Minibinder design against an Immunity protein 30 domain-containing protein

The target was an Immunity protein 30 domain-containing protein from Bacillota, possibly a single domain of it.

Target sequence: MIMSNFYELSEEEKQIIEDTKGKVAEITSEIFMLLNKQFDDTTELERQILATFCFGIINGIVFERDIPPLQAHSITHSLLVARFNYSEDQAEDFTQELINSTDEEYHPVMFSIIRRGIDGYRQYLNDDKAQLRVNIIEVLDIINSESD

Starting binder sequence: EDLEELYKNLLRWYLSLIRIIFNGDDNEDWREILKEFIKVVKNDDVSKEDLIEAMERFIEEVGKINFSSDEEKRAIKRLVKFLEAFIEYLRRQ

Structure prediction before any mutation:
């Protein structure tokens, strides 16, 4: 991990962060394609769940790329604004909620979805689109499990 | 003061991420060391001096562990570097 929040980032570190934002956006687009859905076809709850899954992907990629927590926060906020149509303030609030949810005791359901997203990043890297699609569908089915 | 809380929030997140990623590595003394350290970091009543001491003890304790996987070794090395930087920050306050 590169400790950047207490000191300036190098140009190489800045480039890795921008590349990571791009990669996260690519994976997000792939998720919508695997579901055969446009953003406008999703409900607010589905968007929230998919954003949580994508936060799990961000945790996987920032760990792999040694990206420090402050920059990982920035990447998460950027995704929520750019891809999930959050206002800046909504993104700030939800980013903190997502971070809190990495503690299972805080929010067991969101924690589970975050873990699934970490697995999803590995599935994406392995080009296992079938398993990634199954993983995402199972996450969305968490909504339906409450309806019995 | 607000910056200290930011660093604690990020530390909690990073520790949680390590715990999540290495959860299937059932083991061992370091998992218990990590669990106890997380309790201290989550405790809002801990003084700055006690937090520094806890971080120093954690660095010492994980330094005694012979980790079996290269991924764990890298993760712990990164965490130790973060802790050293945070200790330095807190001492300058």
């Amino acid at each position: 991990m590169i400790m950047s929040n207490f000191y300036e980032l190098s140009e190489e570190e800045k480039q890795i962060i921008e590349d990571t934002k791009g990669k996260v956006a690519e994976i997000t687009s792939e998720i919508f394609m695997l579901l055969n859905k446009q953003f406008d076809d999703t409900t607010e709850l589905e968007r929230q769940i998919l954003a949580t899954f994508c936060f799990g992907i961000i945790n996987g990629i920032v760990f792999e790329r040694d990206i420090p927590p402050l920059q990982a926060h920035s990447i998460t906020h950027s995704l929520l604004v750019a891809r999930f149509n959050y206002s800046e303030d909504q993104a700030e609030d939800f980013t903190q909620e997502l971070i809190n949810s990495t503690d299972e005791e805080y929010h067991p359901v969101m924690f589970s979805i975050i873990r699934r997203g970490i697995d999803g990043y590995r599935q994406y890297l392995n080009d296992d689109k079938a398993q990634l699609r199954v993983n995402i569908i199972e996450v969305l089915d968490i909504i339906n499990s409450e309806s019995d | 003061e607000d910056l200290e809380e930011l660093y604690k929030n990020l530390l909690r997140w990073y520790l949680s991420l390590i715990r999540i990623i290495f959860n299937g590595d059932d083991n061992e003394d370091w998992r218990e060391i990590l669990k106890e350290f997380i309790k201290v970091v989550k405790n809002d009543d801990v003084s700055k001096e006690d937090l520094i001491e806890a971080m120093e003890r954690f660095i010492e304790e994980v330094g005694k562990i012979n980790f079996s996987s290269d991924e764990e070794k890298r993760a712990i090395k990164r965490l130790v570097k973060f802790l050293e930087a945070f200790i330095e920050y807190l001492r300058r306050q």

All structures and binding effects described here were computed, and none was measured.

Variant 1. With E71→I + R78→W in binder helix 4, computed binding went down from the starting design. E71 had formed a salt bridge with target R122, while R78 had formed one with target D66 and hydrogen-bonded to the backbone of target F63. The variant could not be placed reliably on the target. Losing both complementary charges was a plausible cause, and the starting design remained the running best.

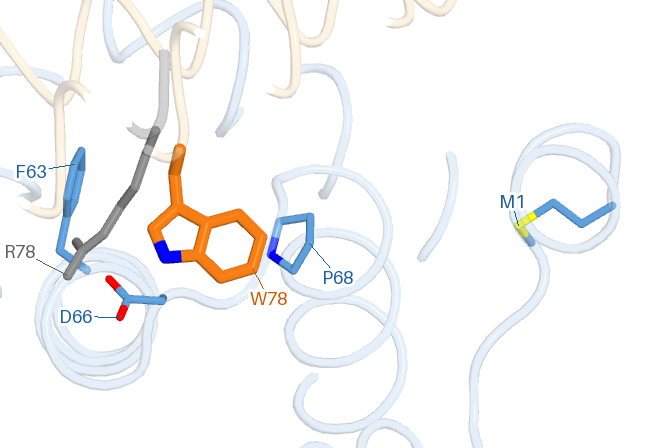
R78→W near target F63, D66 and P68, with the old side chain in gray, the new one in orange and target residues in blue. These views use one predicted model apiece and draw its polar contacts as dashes; some don't hold up in repeat predictions, and the text doesn't count them.

Variant 2. W13→Q + L17→I + R78→Q made the modelled interface deteriorate and was dropped. In binder helix 1, W13 had nestled among target F55, N59, A72, H73, I99 and T102, hydrogen-bonding to N59, and L17 had rested against target N59 and F63. The new binding geometry was uncertain, and no single change could be blamed.

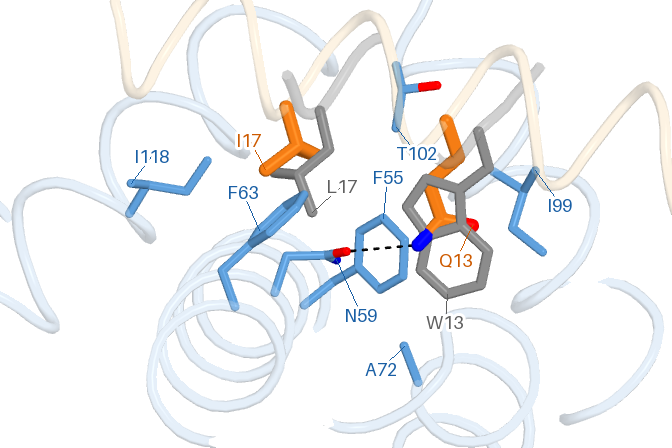
W13→Q + L17→I among target F55, N59, F63, I99 and T102.

Variant 3. Computed binding fell steeply with W13→Y + I20→T in helix 1, and neither was kept. Binder I20 had lain against target F111 and R115. No dependable model of the complex emerged, but both replacements were smaller and more polar, so they may have covered the target's nonpolar surface less well.

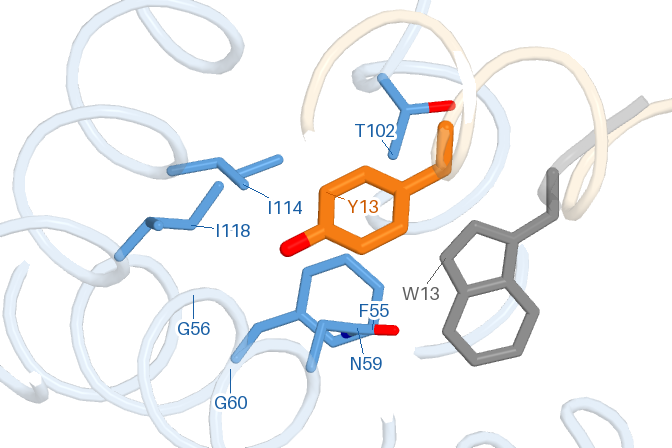
W13→Y beside target F55, N59, T102 and I118.

Variant 4. I21→M, in helix 1, improved the modelled interface and gave a new running best. Isoleucine had touched target F63, and methionine kept that contact while also reaching target I118. Its longer, flexible chain probably suited the span between these hydrophobic residues. Elsewhere, binder R74 gained a salt bridge with target D66, and binder R78 moved its hydrogen bond from the backbone of target F63 to that of D66.

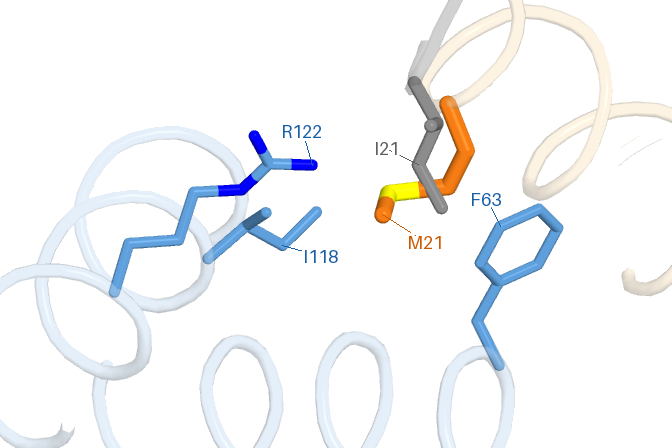
I21→M with target F63, I118 and R122.

Variant 5. R78→Q on its own left computed binding about level. Arginine had leaned on target D66 and hydrogen-bonded to its backbone, whereas glutamine only grazed it. Those contacts apparently contributed little in this design. The running best kept R78.

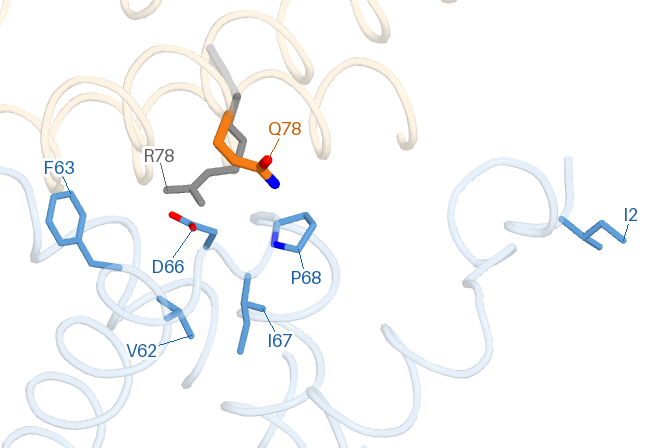
R78→Q near target F63, D66, I67 and P68.

Variant 6. After W13→A, the modelled interface deteriorated severely, and the change was discarded. The binder no longer had a well-defined position on the target. A methyl group could neither fill the pocket around target F55, H73 and I99 nor hydrogen-bond to target N59, which suggested that tryptophan served as an anchor.

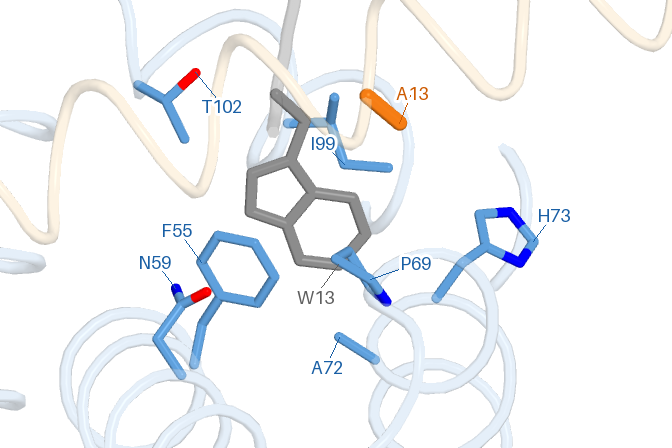
W13→A surrounded by target F55, N59, A72, H73, I99 and T102.

Variant 7. N23→E, in the binder loop after helix 1, raised computed binding and was carried forward. Asparagine had made no lasting contact with the target, but glutamate formed a salt bridge with target R115. The added charge and reach probably explained the gain, pairing with an arginine that already lay against binder I20.

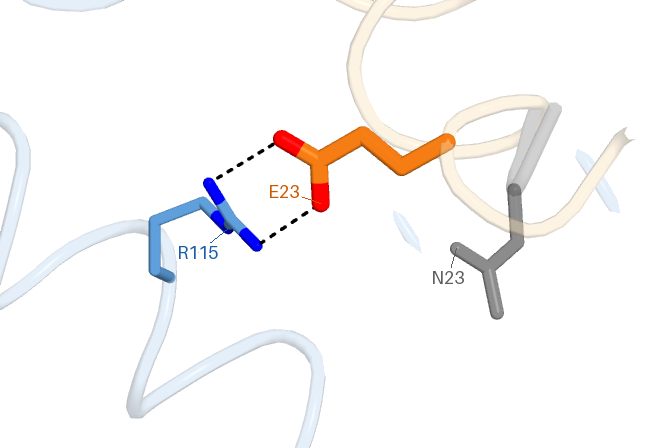
N23→E and target R115.

Variant 8. The modelled interface improved with E1→Q + S16→N, and both entered the running best. In helix 1, serine had simply touched target T102, whereas asparagine also hydrogen-bonded to it and reached target D103. The binder's first residue made no persistent target contact in either form. The longer amide at position 16 was thus the likelier contributor, although it was not tested alone.

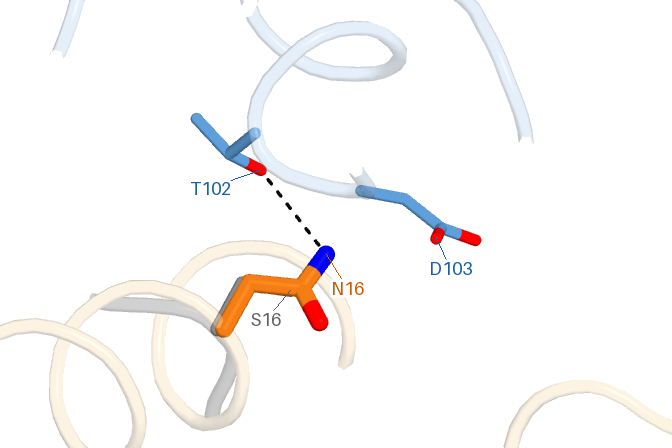
S16→N next to target T102 and D103.

Variant 9. R74→K, in helix 4, made no appreciable difference to computed binding and was not adopted. In the running best, R74 had no stable target partner, and lysine only brushed target D66. Binder W13 gained packing against target N59. The neutral result was consistent with a swap that preserved charge at the rim of the interface.

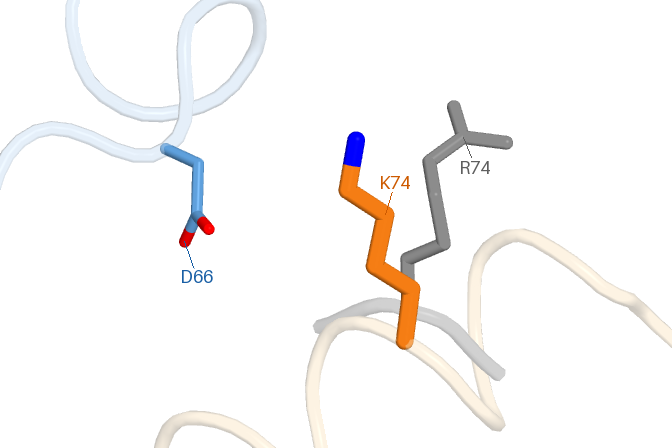
R74→K and target D66.

Variant 10. Y7→W + L17→F, both in helix 1, lowered computed binding and was set aside. The larger residues kept the same target partners, F6 for position 7 and N59 and F63 for position 17, but binder F22 lost its contact with target F63. Extra bulk may have disturbed the packing there, though the effects of the two changes could not be separated.

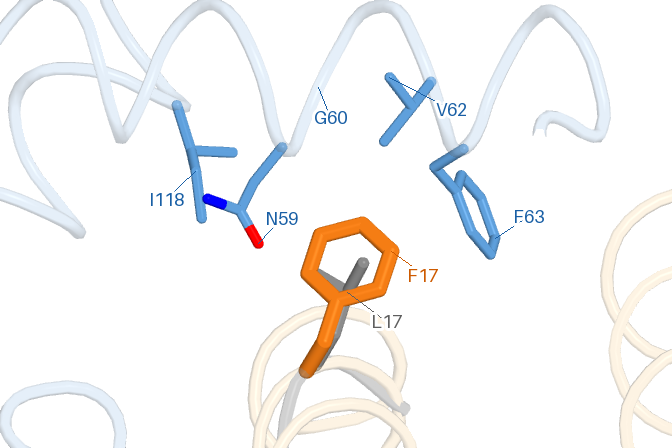
L17→F among target N59, G60, V62, F63 and I118.

Variant 11. With N16→A + I18→L + E71→Q, the modelled interface was about as good as before, so the running best stood. Alanine still touched target T102 but gave up the hydrogen bond and the contact with target D103. Binder L18 met target F63 more fully than isoleucine had, and position 71 stayed against that ring. Binder I20 gained target I118, while binder W13 and L17 lost target T102 and F63, respectively. These gains and losses may have cancelled.

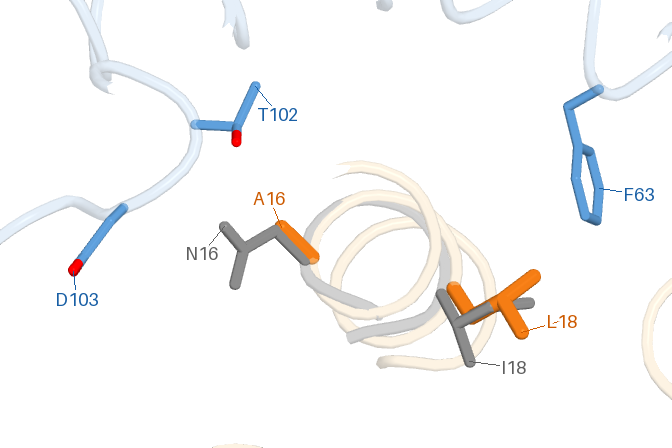
N16→A + I18→L with target F63, T102 and D103.

Variant 12. Computed binding went up with Y7→L + Y14→Q + N66→K, which became the running best. In helix 1, leucine preserved the contact with target F6, while glutamine only skimmed target P69, where tyrosine had packed. Binder loop position 66 had no regular target contact before or after. New packing appeared between binder L10 and target H73, binder W13 and target N59, and binder F82 and target P69. Removing the bulky tyrosines perhaps let neighbouring residues settle closer, but no change was isolated.

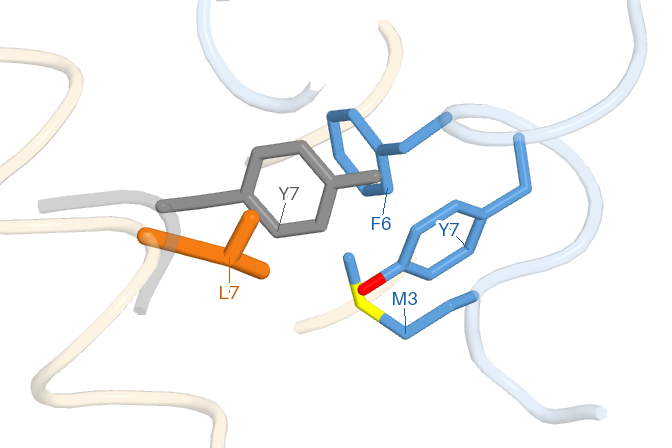
Binder Y7→L near target M3, F6 and Y7.

Variant 13. W13→Q + L17→I + R78→Q, the changes of variant 2, left computed binding roughly unchanged on the current running best and were not retained. Binder Q13 kept the hydrogen bond to target N59 and the contact with I99, but lost the rest of tryptophan's packing. Binder I17 touched target N59 and T102 instead of N59 and F63. Binder Q78 exchanged the salt bridge for hydrogen bonds to target D66 and the F63 backbone, lying against both residues. Binder L6, I20 and R74 gained target L70, I118 and D66, respectively, while binder F22 lost target F63. The contrast with variant 2 suggested that the cost of these changes depended on the surrounding sequence.

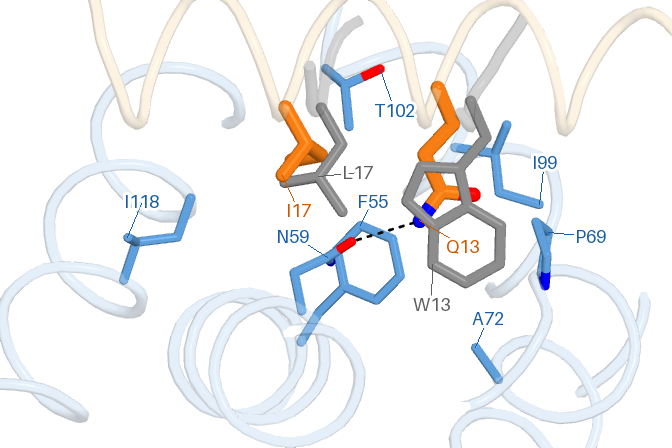
W13→Q + L17→I with target F55, N59, I99, T102 and I118.

Variant 14. W13→Q alone sent computed binding down sharply, and tryptophan stayed. Glutamine again hydrogen-bonded to target N59 and touched I99, without engaging the rest of the pocket. Binder M21 lost target I118, although binder R74 gained a salt bridge with target D66. The hydrogen bond evidently could not stand in for the large ring, and in variant 13 L17→I, R78→Q or both had presumably compensated.

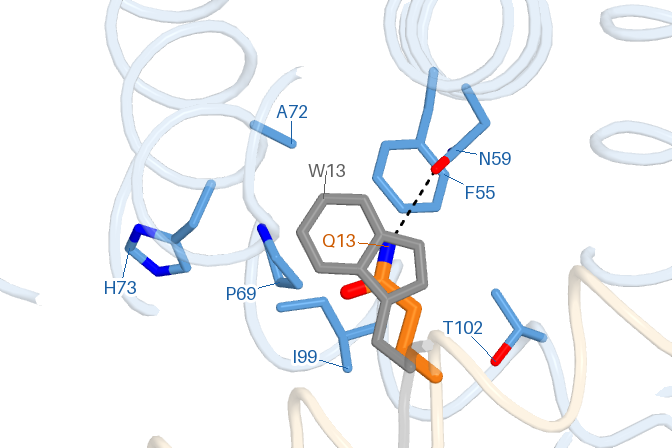
W13→Q amid target F55, N59, A72, H73, I99 and T102.

Variant 15. The modelled interface held steady with R19→V in helix 1, and the change was not taken up. Arginine had made only glancing contact with target D103, and valine had no consistent partner. Binder K42 also lost its salt bridge with target E105, suggesting that neither interaction was essential.

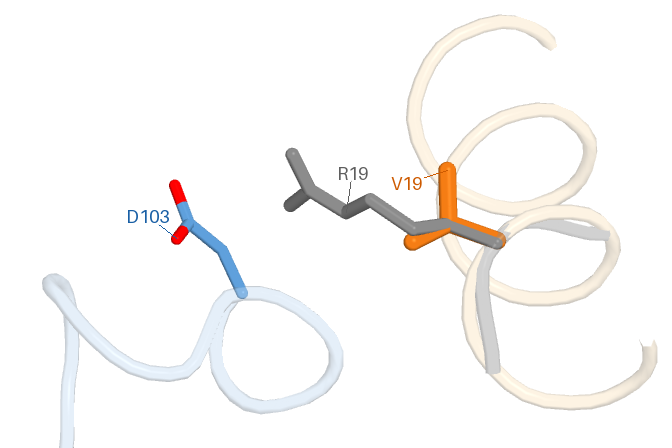
R19→V and target D103.

Variant 16. A85→P, in helix 4, had little effect on computed binding, so alanine remained. Both side chains sat against target F6, and binder R74 gained a salt bridge with target D66. Proline usually strains a helix, and the contacts did not explain why it was tolerated here.

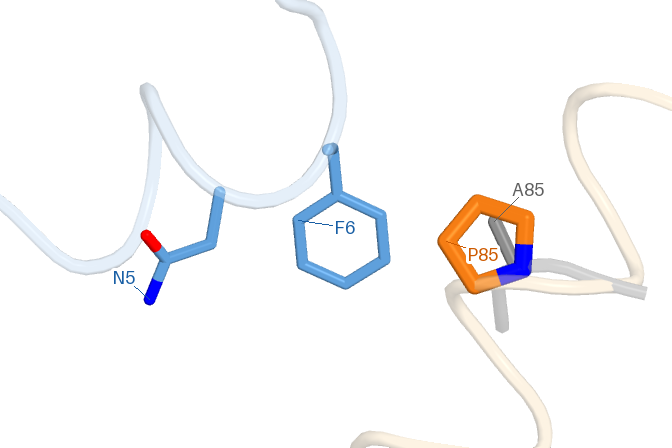
A85→P beside target N5 and F6.

Variant 17. Following Q14→M in helix 1, computed binding stayed much the same, and the running best was unchanged. Methionine restored packing against target P69, which glutamine had scarcely reached, and the salt bridge with target D66 passed from binder R78 to R74. Closer contact from position 14 seemed to bring no net benefit.

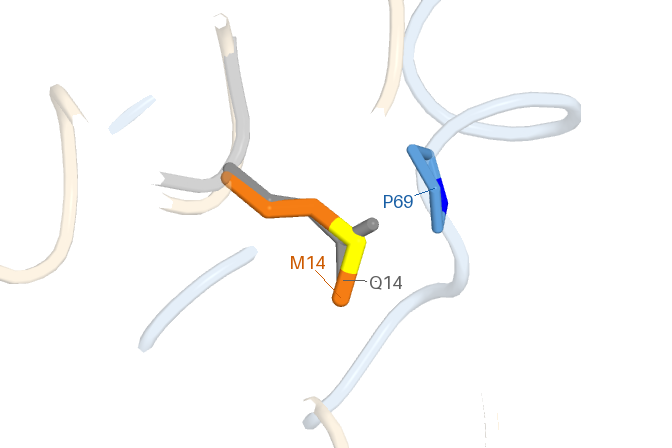
Q14→M and target P69.

The best design overall was variant 12, which carried E1→Q + Y7→L + Y14→Q + S16→N + I21→M + N23→E + N66→K. Its computed binding was far above that of the starting design, and its interface was predicted with confidence.

Final binder sequence: QDLEELLKNLLRWQLNLIRIMFEGDDNEDWREILKEFIKVVKNDDVSKEDLIEAMERFIEEVGKIKFSSDEEKRAIKRLVKFLEAFIEYLRRQ

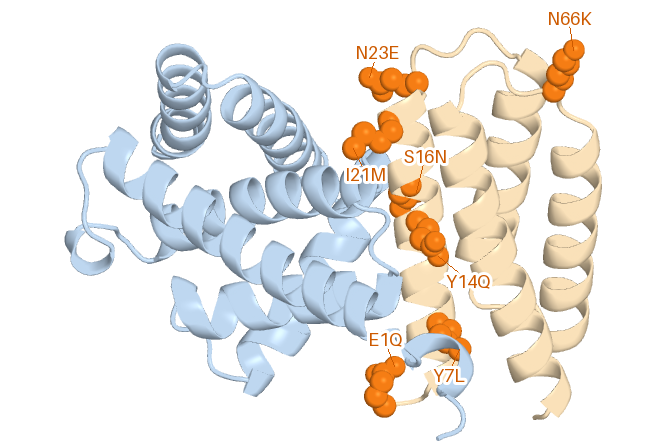
The whole final complex, with the target in pale blue, the binder in pale orange and side chains that differ from the start as orange spheres.

The predictions favored a largely hydrophobic face on binder helix 1, centred on W13, which filled the pocket lined by target F55, A72, H73, I99 and T102 and hydrogen-bonded to N59. Binder L17, M21 and F22 gathered around target F63, with the flexible methionine extending to target I118, and binder I20 covered target F111 and R115. Binder L7, L10 and F82 supplied nonpolar packing across target F6, P69 and L70.

Around this core, the models favored an acidic side chain at binder position 23, facing target R115, and possibly an amide at 16, facing target T102. Binder positions 14, 19, 74, 78 and 85 tolerated the single changes tried. The predictions argued most strongly against shrinking W13 without compensating changes. On the weaker evidence of combined changes, they also disfavored enlarging binder positions 7 and 17 together, and replacing both charges at 71 and 78 with hydrophobic side chains.